Substitutions in an antibody against a YlbF family regulator

The target was a YlbF family regulator from a Clostridiales bacterium, and the site was a helical surface mixing aromatic, aliphatic and charged side chains. All structures and binding outcomes here were computed, not measured.

Target sequence: MEIMQAAEQLGRAIKESELYRRFESAKSAYENDQTLMGYLGEYQADKKTLERAGQMEEVDTHLVDTLNERIDELYKLVTENPVYIEYVGAQEAVNRLMEEVNIKITHTITGRMPCSHGCADCASCHHEHE

Starting antibody Fv: VH: EVQLVESGGGLVQPGGSLRLSCAASGFFFNSLSTHWVRQAPGKGLEWVASIDLEDGETSYADSVKGRFTISADTSKNTAYLQMNSLRAEDTAVYYCARERQDYDPLLPAFKYWGQGTLVTVSS VL: DIQMTQSPSSLSASVGDRVTITCRASQSIGYALAWYQQKPGKAPKLLIYSATRLQSGVPSRFSGSRSGTDFTLTISSLQPEDFATYYCQQVDLYPYTFGQGTKVEIK

Modelled complex:
Amino acid sequence: MEIMQAAEQLGRAIKESELYRRFESAKSAYENDQTLMGYLGEYQADKKTLERAGQMEEVDTHLVDTLNERIDELYKLVTENPVYIEYVGAQEAVNRLMEEVNIKITHTITGRMPCSHGCADCASCHHEHE
Amino acid sequence: EVQLVESGGGLVQPGGSLRLSCAASGFFFNSLSTHWVRQAPGKGLEWVASIDLEDGETSYADSVKGRFTISADTSKNTAYLQMNSLRAEDTAVYYCARERQDYDPLLPAFKYWGQGTLVTVSS
Amino acid sequence: DIQMTQSPSSLSASVGDRVTITCRASQSIGYALAWYQQKPGKAPKLLIYSATRLQSGVPSRFSGSRSGTDFTLTISSLQPEDFATYYCQQVDLYPYTFGQGTKVEIK
Repeated sequence: MEIMQAAEQLGRAIKESELYRRFESAKSAYENDQTLMGYLGEYQADKKTLERAGQMEEVDTHLVDTLNERIDELYKLVTENPVYIEYVGAQEAVNRLMEEVNIKITHTITGRMPCSHGCADCASCHHEHE
Repeated sequence: EVQLVESGGGLVQPGGSLRLSCAASGFFFNSLSTHWVRQAPGKGLEWVASIDLEDGETSYADSVKGRFTISADTSKNTAYLQMNSLRAEDTAVYYCARERQDYDPLLPAFKYWGQGTLVTVSS
Repeated sequence: DIQMTQSPSSLSASVGDRVTITCRASQSIGYALAWYQQKPGKAPKLLIYSATRLQSGVPSRFSGSRSGTDFTLTISSLQPEDFATYYCQQVDLYPYTFGQGTKVEIK
């Protein structure tokens, strides 16, 4: 089997997986949630306004405090939203699959398990199931 | 997984130039920012520069602004740091880092790091 | 620029101890803070993101918390592999400044 042909077959298998289909569904729900997109837009705008306010010769401390309170509220509104939570969770699941795929490829080439920076301690990344 | 490999470090005289490379490998679903972070011998971490891989926006620490240029070639999955007018205080291990692939548009974090490349600026 | 004041600069502790490291931001950064562990000769490793969220693969003895502009990294029961230098980093606004670091040493 040609290397590029095998890579294409792997890509198709990933695309057809339940994990990737979950990600596509979650991404669509996230991108089409107008309330959530509104909060994200306001968050970014408030961060920019806060940056400008902090650069003024006379800092309006009431404005700064108000912006910070709103930014904190928006952060909570976004990060506690079920659509956002599912999107992040689905991305994490696909990322873990991709890490496992890379580990499998490396092991097949070299005969050993890679010790990645994603592991909390390289000493704890055991090859017990070789 | 994402792996980052820096190269291009070495010994250079003050006023000289070096170009660092950060080659990324592994599967990516998002184009995210790439960052350079340096650490002088026995010292702490210092953020140096960032480039947003989607729109090419760059940011620099005041200590390097005007002397260093960050760039990227997305077709090669590689970022670069062009360092000009080097000074003794630029001596450090230079790390490249990339953000988590998990989407969080509010809060980046540097999940992926290279092994570092040493730059020594000395007469 | 946002300054991150990290304390203590070093501490000595024994295996099994509860260790607390703090960072204070010079202005509000919300939850835009990360904690890293670095061992000599190695790249930093992400422990905590978004101030309180444990990175995948990091042991649950690590935790992060926020109170206003004060941030805390806690190691509930120190293990031999936890002797390292720890850094906080604000990721709210460029420049993405680090704290000065905290070296955790064997007592």

The prefixes H: and L: mark the antibody's heavy and light chains, each numbered sequentially; unprefixed residues belong to the target. Initially, the third heavy-chain loop lay against Y43, Y75, Y84 and their neighbours, while the light chain reached K47, N68 and D72. Each design was built on the best design so far.

The first design combined H:Y103L and L:Y31W, and was predicted to bind more weakly than the start. H:Y103 had packed against Y30 and Y87, with a hydrogen bond to Y30 and a backbone hydrogen bond to Q91, while L:Y31 had rested on Y75. The variant could not be placed reliably, so neither substitution could be singled out.

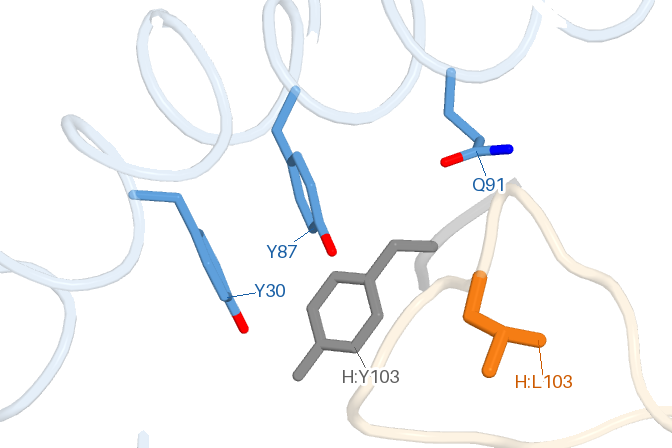
H:Y103L, with the old side chain gray, the new one orange, and target Y30, Y87 and Q91 blue. Dashes in these pictures mark polar contacts in a single prediction; the description keeps to bonds found in a majority of the models.

With H:L106I and L:R53Y, predicted affinity was similar. Isoleucine kept leucine's hydrophobic contacts with L40, Y43, Y75 and V78. L:R53 had only grazed Y75 and T79, and tyrosine merely brushed Y75.

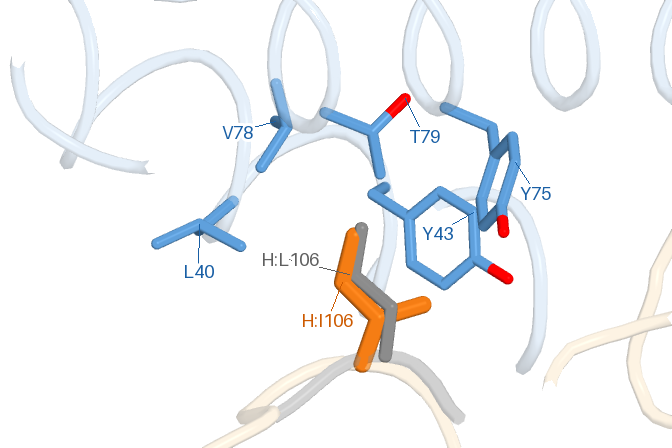
H:L106I among target L40, Y43, Y75 and V78.

The H:L106F form performed on a par with the start in the prediction. The larger ring kept Y43, Y75 and V78 and traded L40 for T79, while H:D102 stopped packing against E92 and H:L107 against Y75. This patch seemed to accept several hydrophobic shapes.

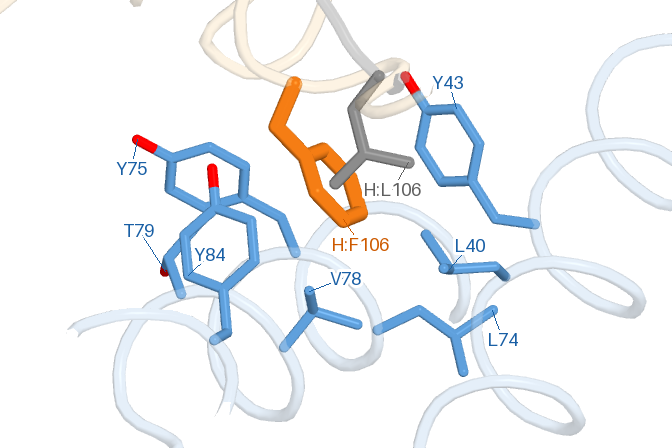
H:L106F among target L40, Y43, Y75, V78 and T79.

With H:Y103S and L:S28I present, the modelled hold loosened. Serine removed the ring that had met Y30 and Y87, and isoleucine added bulk where L:S28 had touched N68. Either might have hurt, but there was no dependable structure to inspect.

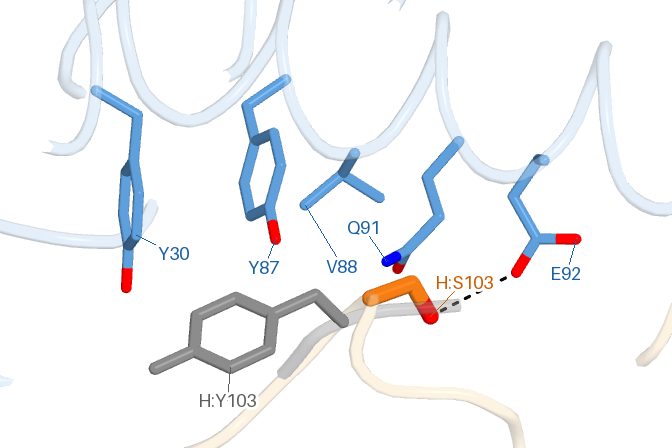
H:Y103S near target Y30, Y87 and Q91.

The binding prediction for H:Y103H alone was essentially no change. Histidine only skimmed V88 and Q91, giving up tyrosine's hydrogen bonds and packing, which suggested that those contacts were dispensable.

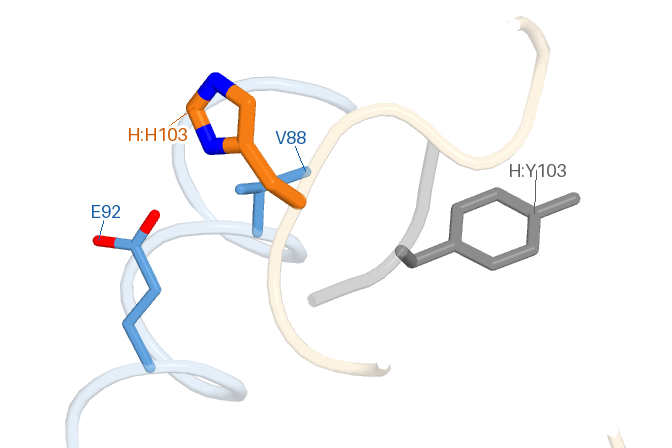
H:Y103H near target V88 and E92, with the old binder overlaid on the new pose.

A design with H:F29W and L:D92E was predicted to bind about as strongly as the start. Tryptophan covered Y20 and V94 as phenylalanine had, while the longer glutamate exchanged a salt bridge to K47 for a backbone hydrogen bond. The antibody shifted, taking H:Y103 off Y30 but also separating the like charges of H:E1 and E99.

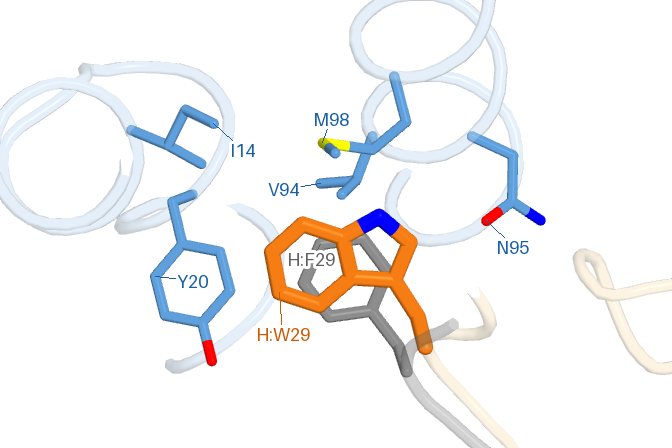
H:F29W beside target Y20, V94 and M98.

For L:S28G, computed affinity was similar. Serine's packing against N68 gave way to glancing contact with L50 and N68, and the antibody moved, losing the backbone hydrogen bond between H:Y103 and Q91. The serine apparently contributed little.

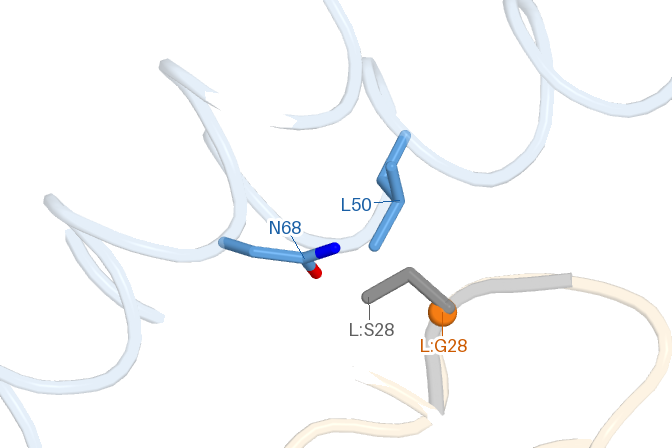
L:S28G near target L50 and N68, with the old binder overlaid on the new pose.

The form carrying H:Y103F and L:Y31F was modelled as level with the start. Each substitution removed a hydroxyl. In a shifted pose, H:F103 only brushed Y84, V88 and Q91, whereas L:F31 kept Y75 and added D72. Neither hydroxyl appeared essential.

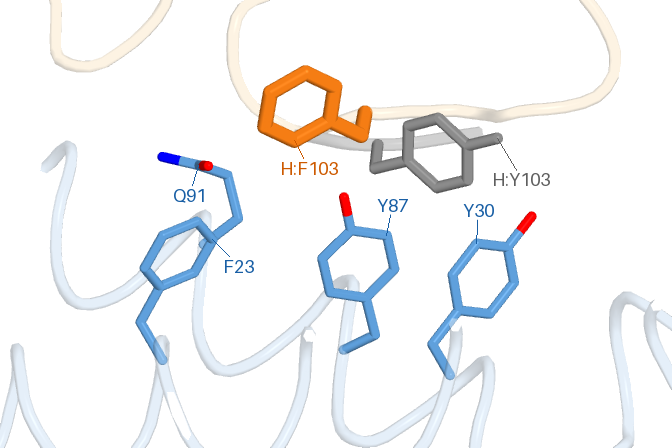
H:Y103F near target F23, Y30, Y87 and Q91.

With H:Y112G and L:Y49F in place, the predicted grip held. Neither position touched the target consistently before or after, although the antibody moved and H:Y103 stopped packing against Y30.

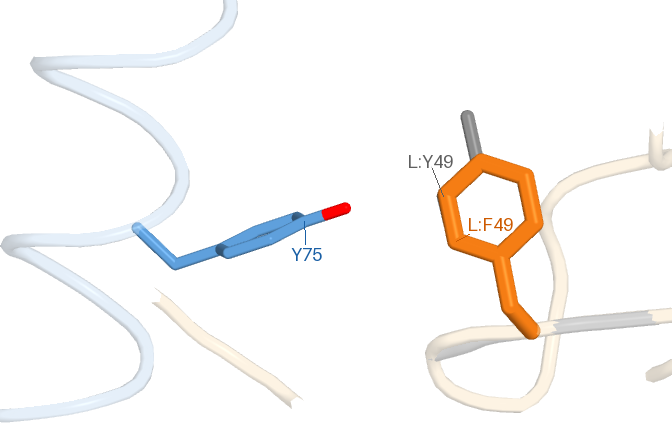
L:Y49F near target Y75, with the old binder overlaid on the new pose.

The prediction for H:P105D with H:K111E was a loss of binding. H:P105 had lightly touched Y30, L40 and Y84, and H:K111 had made no lasting contact. No reliable complex emerged. Losing proline's rigidity or adding negative charge near an acidic target might have been responsible. The starting antibody remained the best design so far.

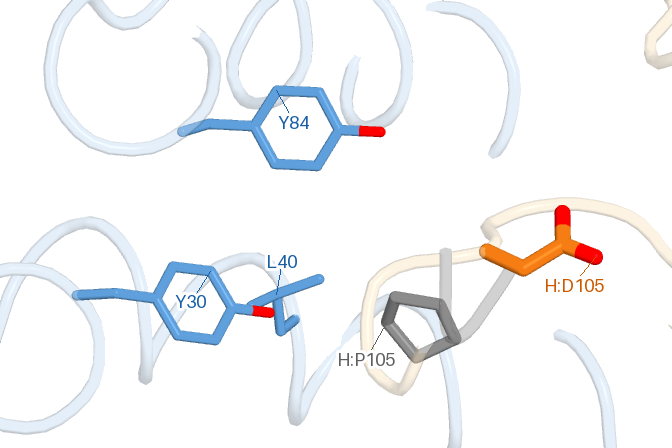
H:P105D near target Y30, L40 and Y84.

The next design, L:G30H, was predicted to bind far more strongly. Glycine, having no side chain, had scarcely reached D72. Histidine hydrogen-bonded to N68 and packed against I71, so its polar ring plausibly suited both an amide and a hydrophobic neighbour. The like-charge contact between H:E1 and E99 also disappeared. L:G30H was carried forward.

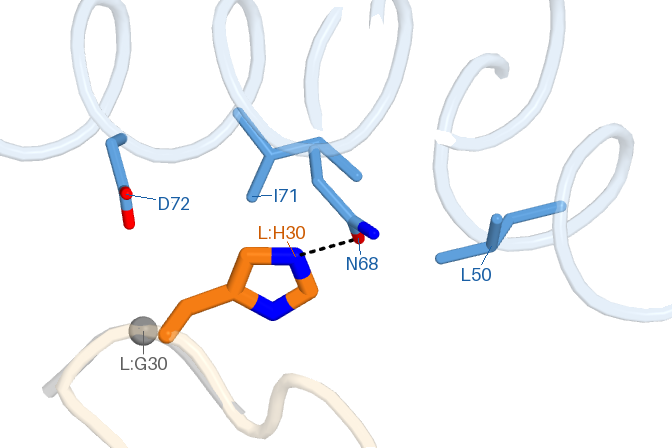
L:G30H beside target L50, N68, I71 and D72.

On that background, H:Y103P gave similar predicted affinity. Tyrosine's backbone hydrogen bond to Q91 was replaced by one to Y30, and proline packed against Y30, Y84, Y87 and V88. Elsewhere, H:F29 traded Y20 for Q91 and N95, and L:S50 met Y75. The extra contacts brought no clear benefit, and proline was not kept.

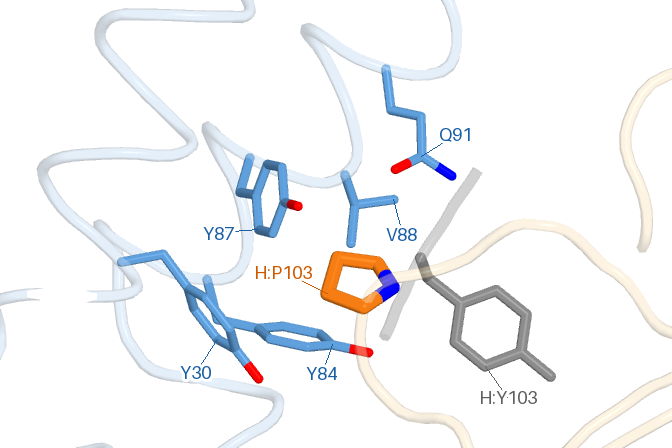
H:Y103P among target Y30, Y84, Y87, V88 and Q91.

The form with H:Q101N and L:L93F was predicted to outperform the best design so far. The shorter H:N101 hydrogen-bonded to Q91, replacing a backbone hydrogen bond, and H:Y103 lost its own bond there. L:L93 had made no persistent contact, but phenylalanine lay against K47 and E51, probably using the carbon stretches of these charged side chains. Both substitutions were carried forward, their separate contributions unresolved.

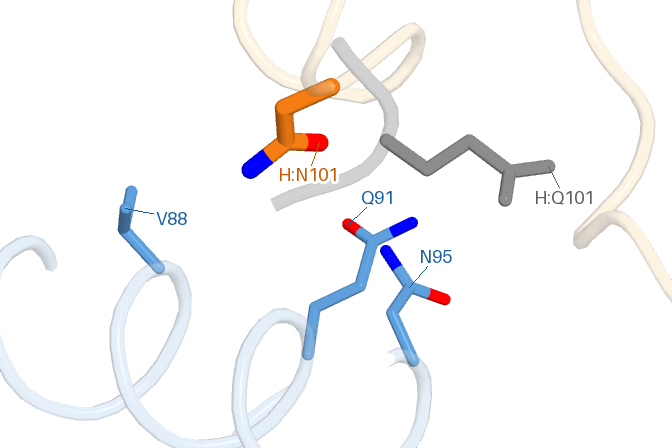
H:Q101N beside target V88, Q91 and N95.

With L:R53S and L:F93T present, the computed hold loosened. Arginine had by now been hydrogen-bonding to Y75 and T79 and packing against T79, while phenylalanine had covered K47 and E51. Both replacements lost steady contact, probably for lack of reach, and H:D104 stopped packing against Y84. Either could have caused the decline, and neither was kept.

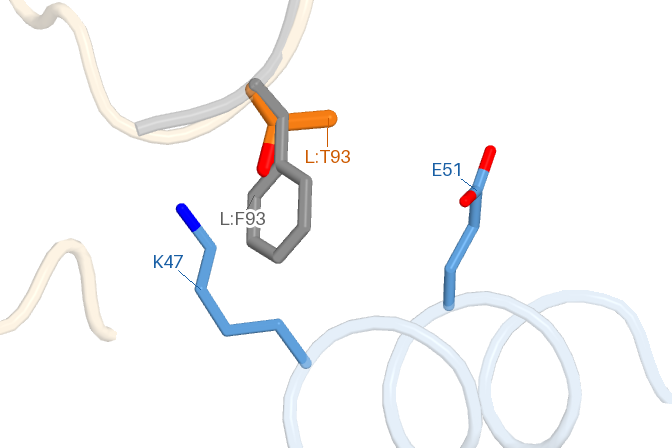
L:F93T near target K47 and E51.

H:Y103P, tried again on the updated background, brought no real change in predicted binding. Proline retained tyrosine's packing against Y87 and Q91 and added V88, while H:F29 left Y20. The position again looked tolerant, and tyrosine stayed.

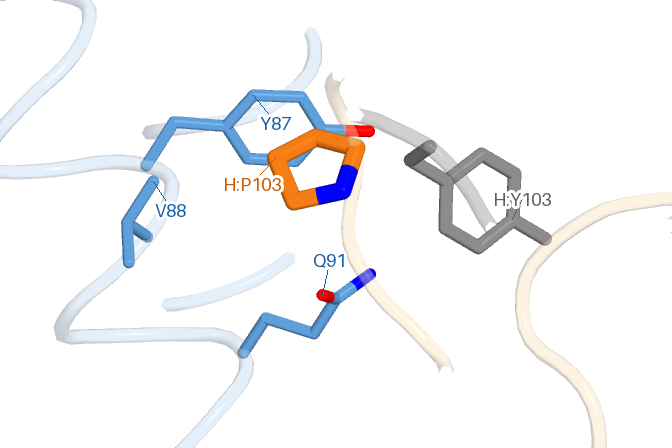
H:Y103P beside target Y87, V88 and Q91.

A design with L:I29V and L:A32N was predicted to bind more strongly than the best design so far. Neither original residue had engaged the target steadily, nor did valine, but asparagine's amide hydrogen-bonded to Y43. The antibody shifted and H:Y103 came off Y87. The new bond offered a likely explanation, though valine might have helped shape the loop. Both were carried forward.

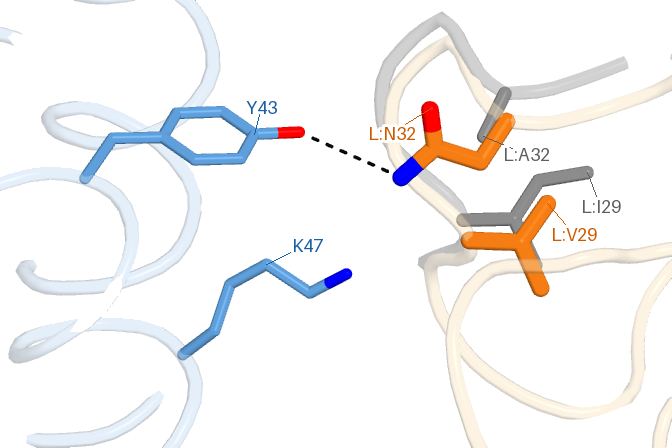
L:A32N and L:I29V with target Y43 and K47.

The L:F93P form performed worse than that design in the prediction. Phenylalanine had spanned K47, L50 and E51, whereas proline only grazed E51. The hydrogen bond from L:N32 to Y43 and the backbone hydrogen bond between L:D92 and K47 also vanished, suggesting that losing the ring or constraining the backbone unsettled neighbouring contacts. Phenylalanine was retained.

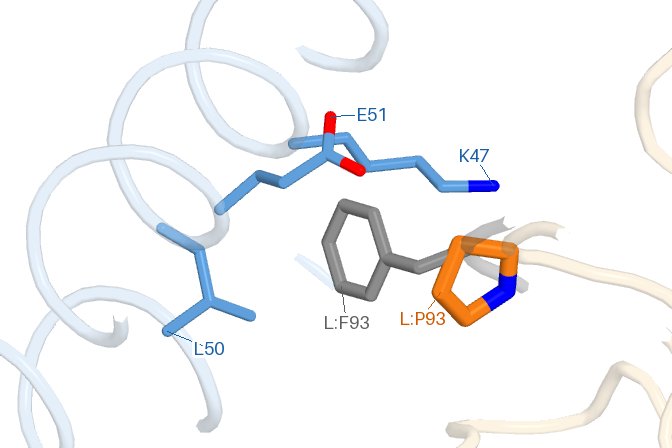
L:F93P near target K47, L50 and E51.

The best design overall carried H:Q101N, L:I29V, L:G30H, L:A32N and L:L93F. It was predicted to bind far more strongly than the start, with a confidently modelled interface.

Final sequence: VH: EVQLVESGGGLVQPGGSLRLSCAASGFFFNSLSTHWVRQAPGKGLEWVASIDLEDGETSYADSVKGRFTISADTSKNTAYLQMNSLRAEDTAVYYCARERNDYDPLLPAFKYWGQGTLVTVSS VL: DIQMTQSPSSLSASVGDRVTITCRASQSVHYNLAWYQQKPGKAPKLLIYSATRLQSGVPSRFSGSRSGTDFTLTISSLQPEDFATYYCQQVDFYPYTFGQGTKVEIK

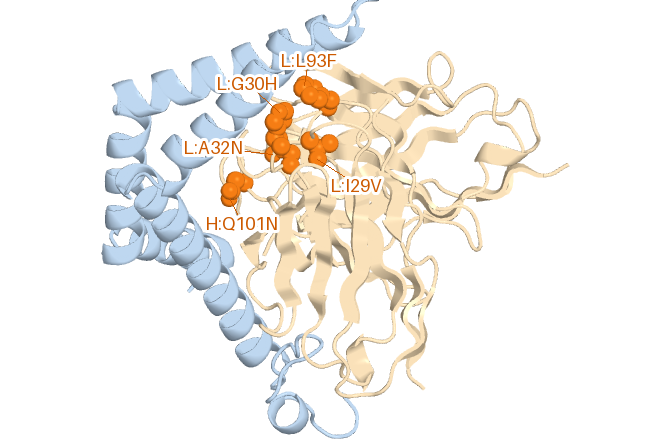
The final complex, with the target pale blue, the antibody pale orange and the substituted side chains as orange spheres.

For this target, the predictions favored light-chain side chains that reached previously underused surface. The clearest case was L:H30, a hydrogen-bonding ring against N68 and I71. They also favored an aromatic ring at L:F93 over K47, L50 and E51, and probably a small amide at L:N32 facing Y43. Around these, L:Y31, L:S50 and L:R53 engaged Y75, while L:R66 and L:D92 formed salt bridges with D72 and K47, respectively.

On the heavy chain, the favored model kept a hydrophobic side chain at H:L106 against L40, Y43, V78 and Y84, and aromatic rings at H:F27 against M98 and H:F29 against F23 and V94. H:D104 hydrogen-bonded to Y84, H:L107 packed against it, and H:R100 paired with E92, though these were never varied. Exchanging hydrophobic residues at H:L106 or rings at H:Y103 offered no predicted gain.

The predictions disfavored proline in place of L:F93, and shortening L:F93 and L:R53 together. They also disfavored H:P105D with H:K111E, H:Y103L with L:Y31W, and H:Y103S with L:S28I, in each case as a pair whose individual effects remained unknown.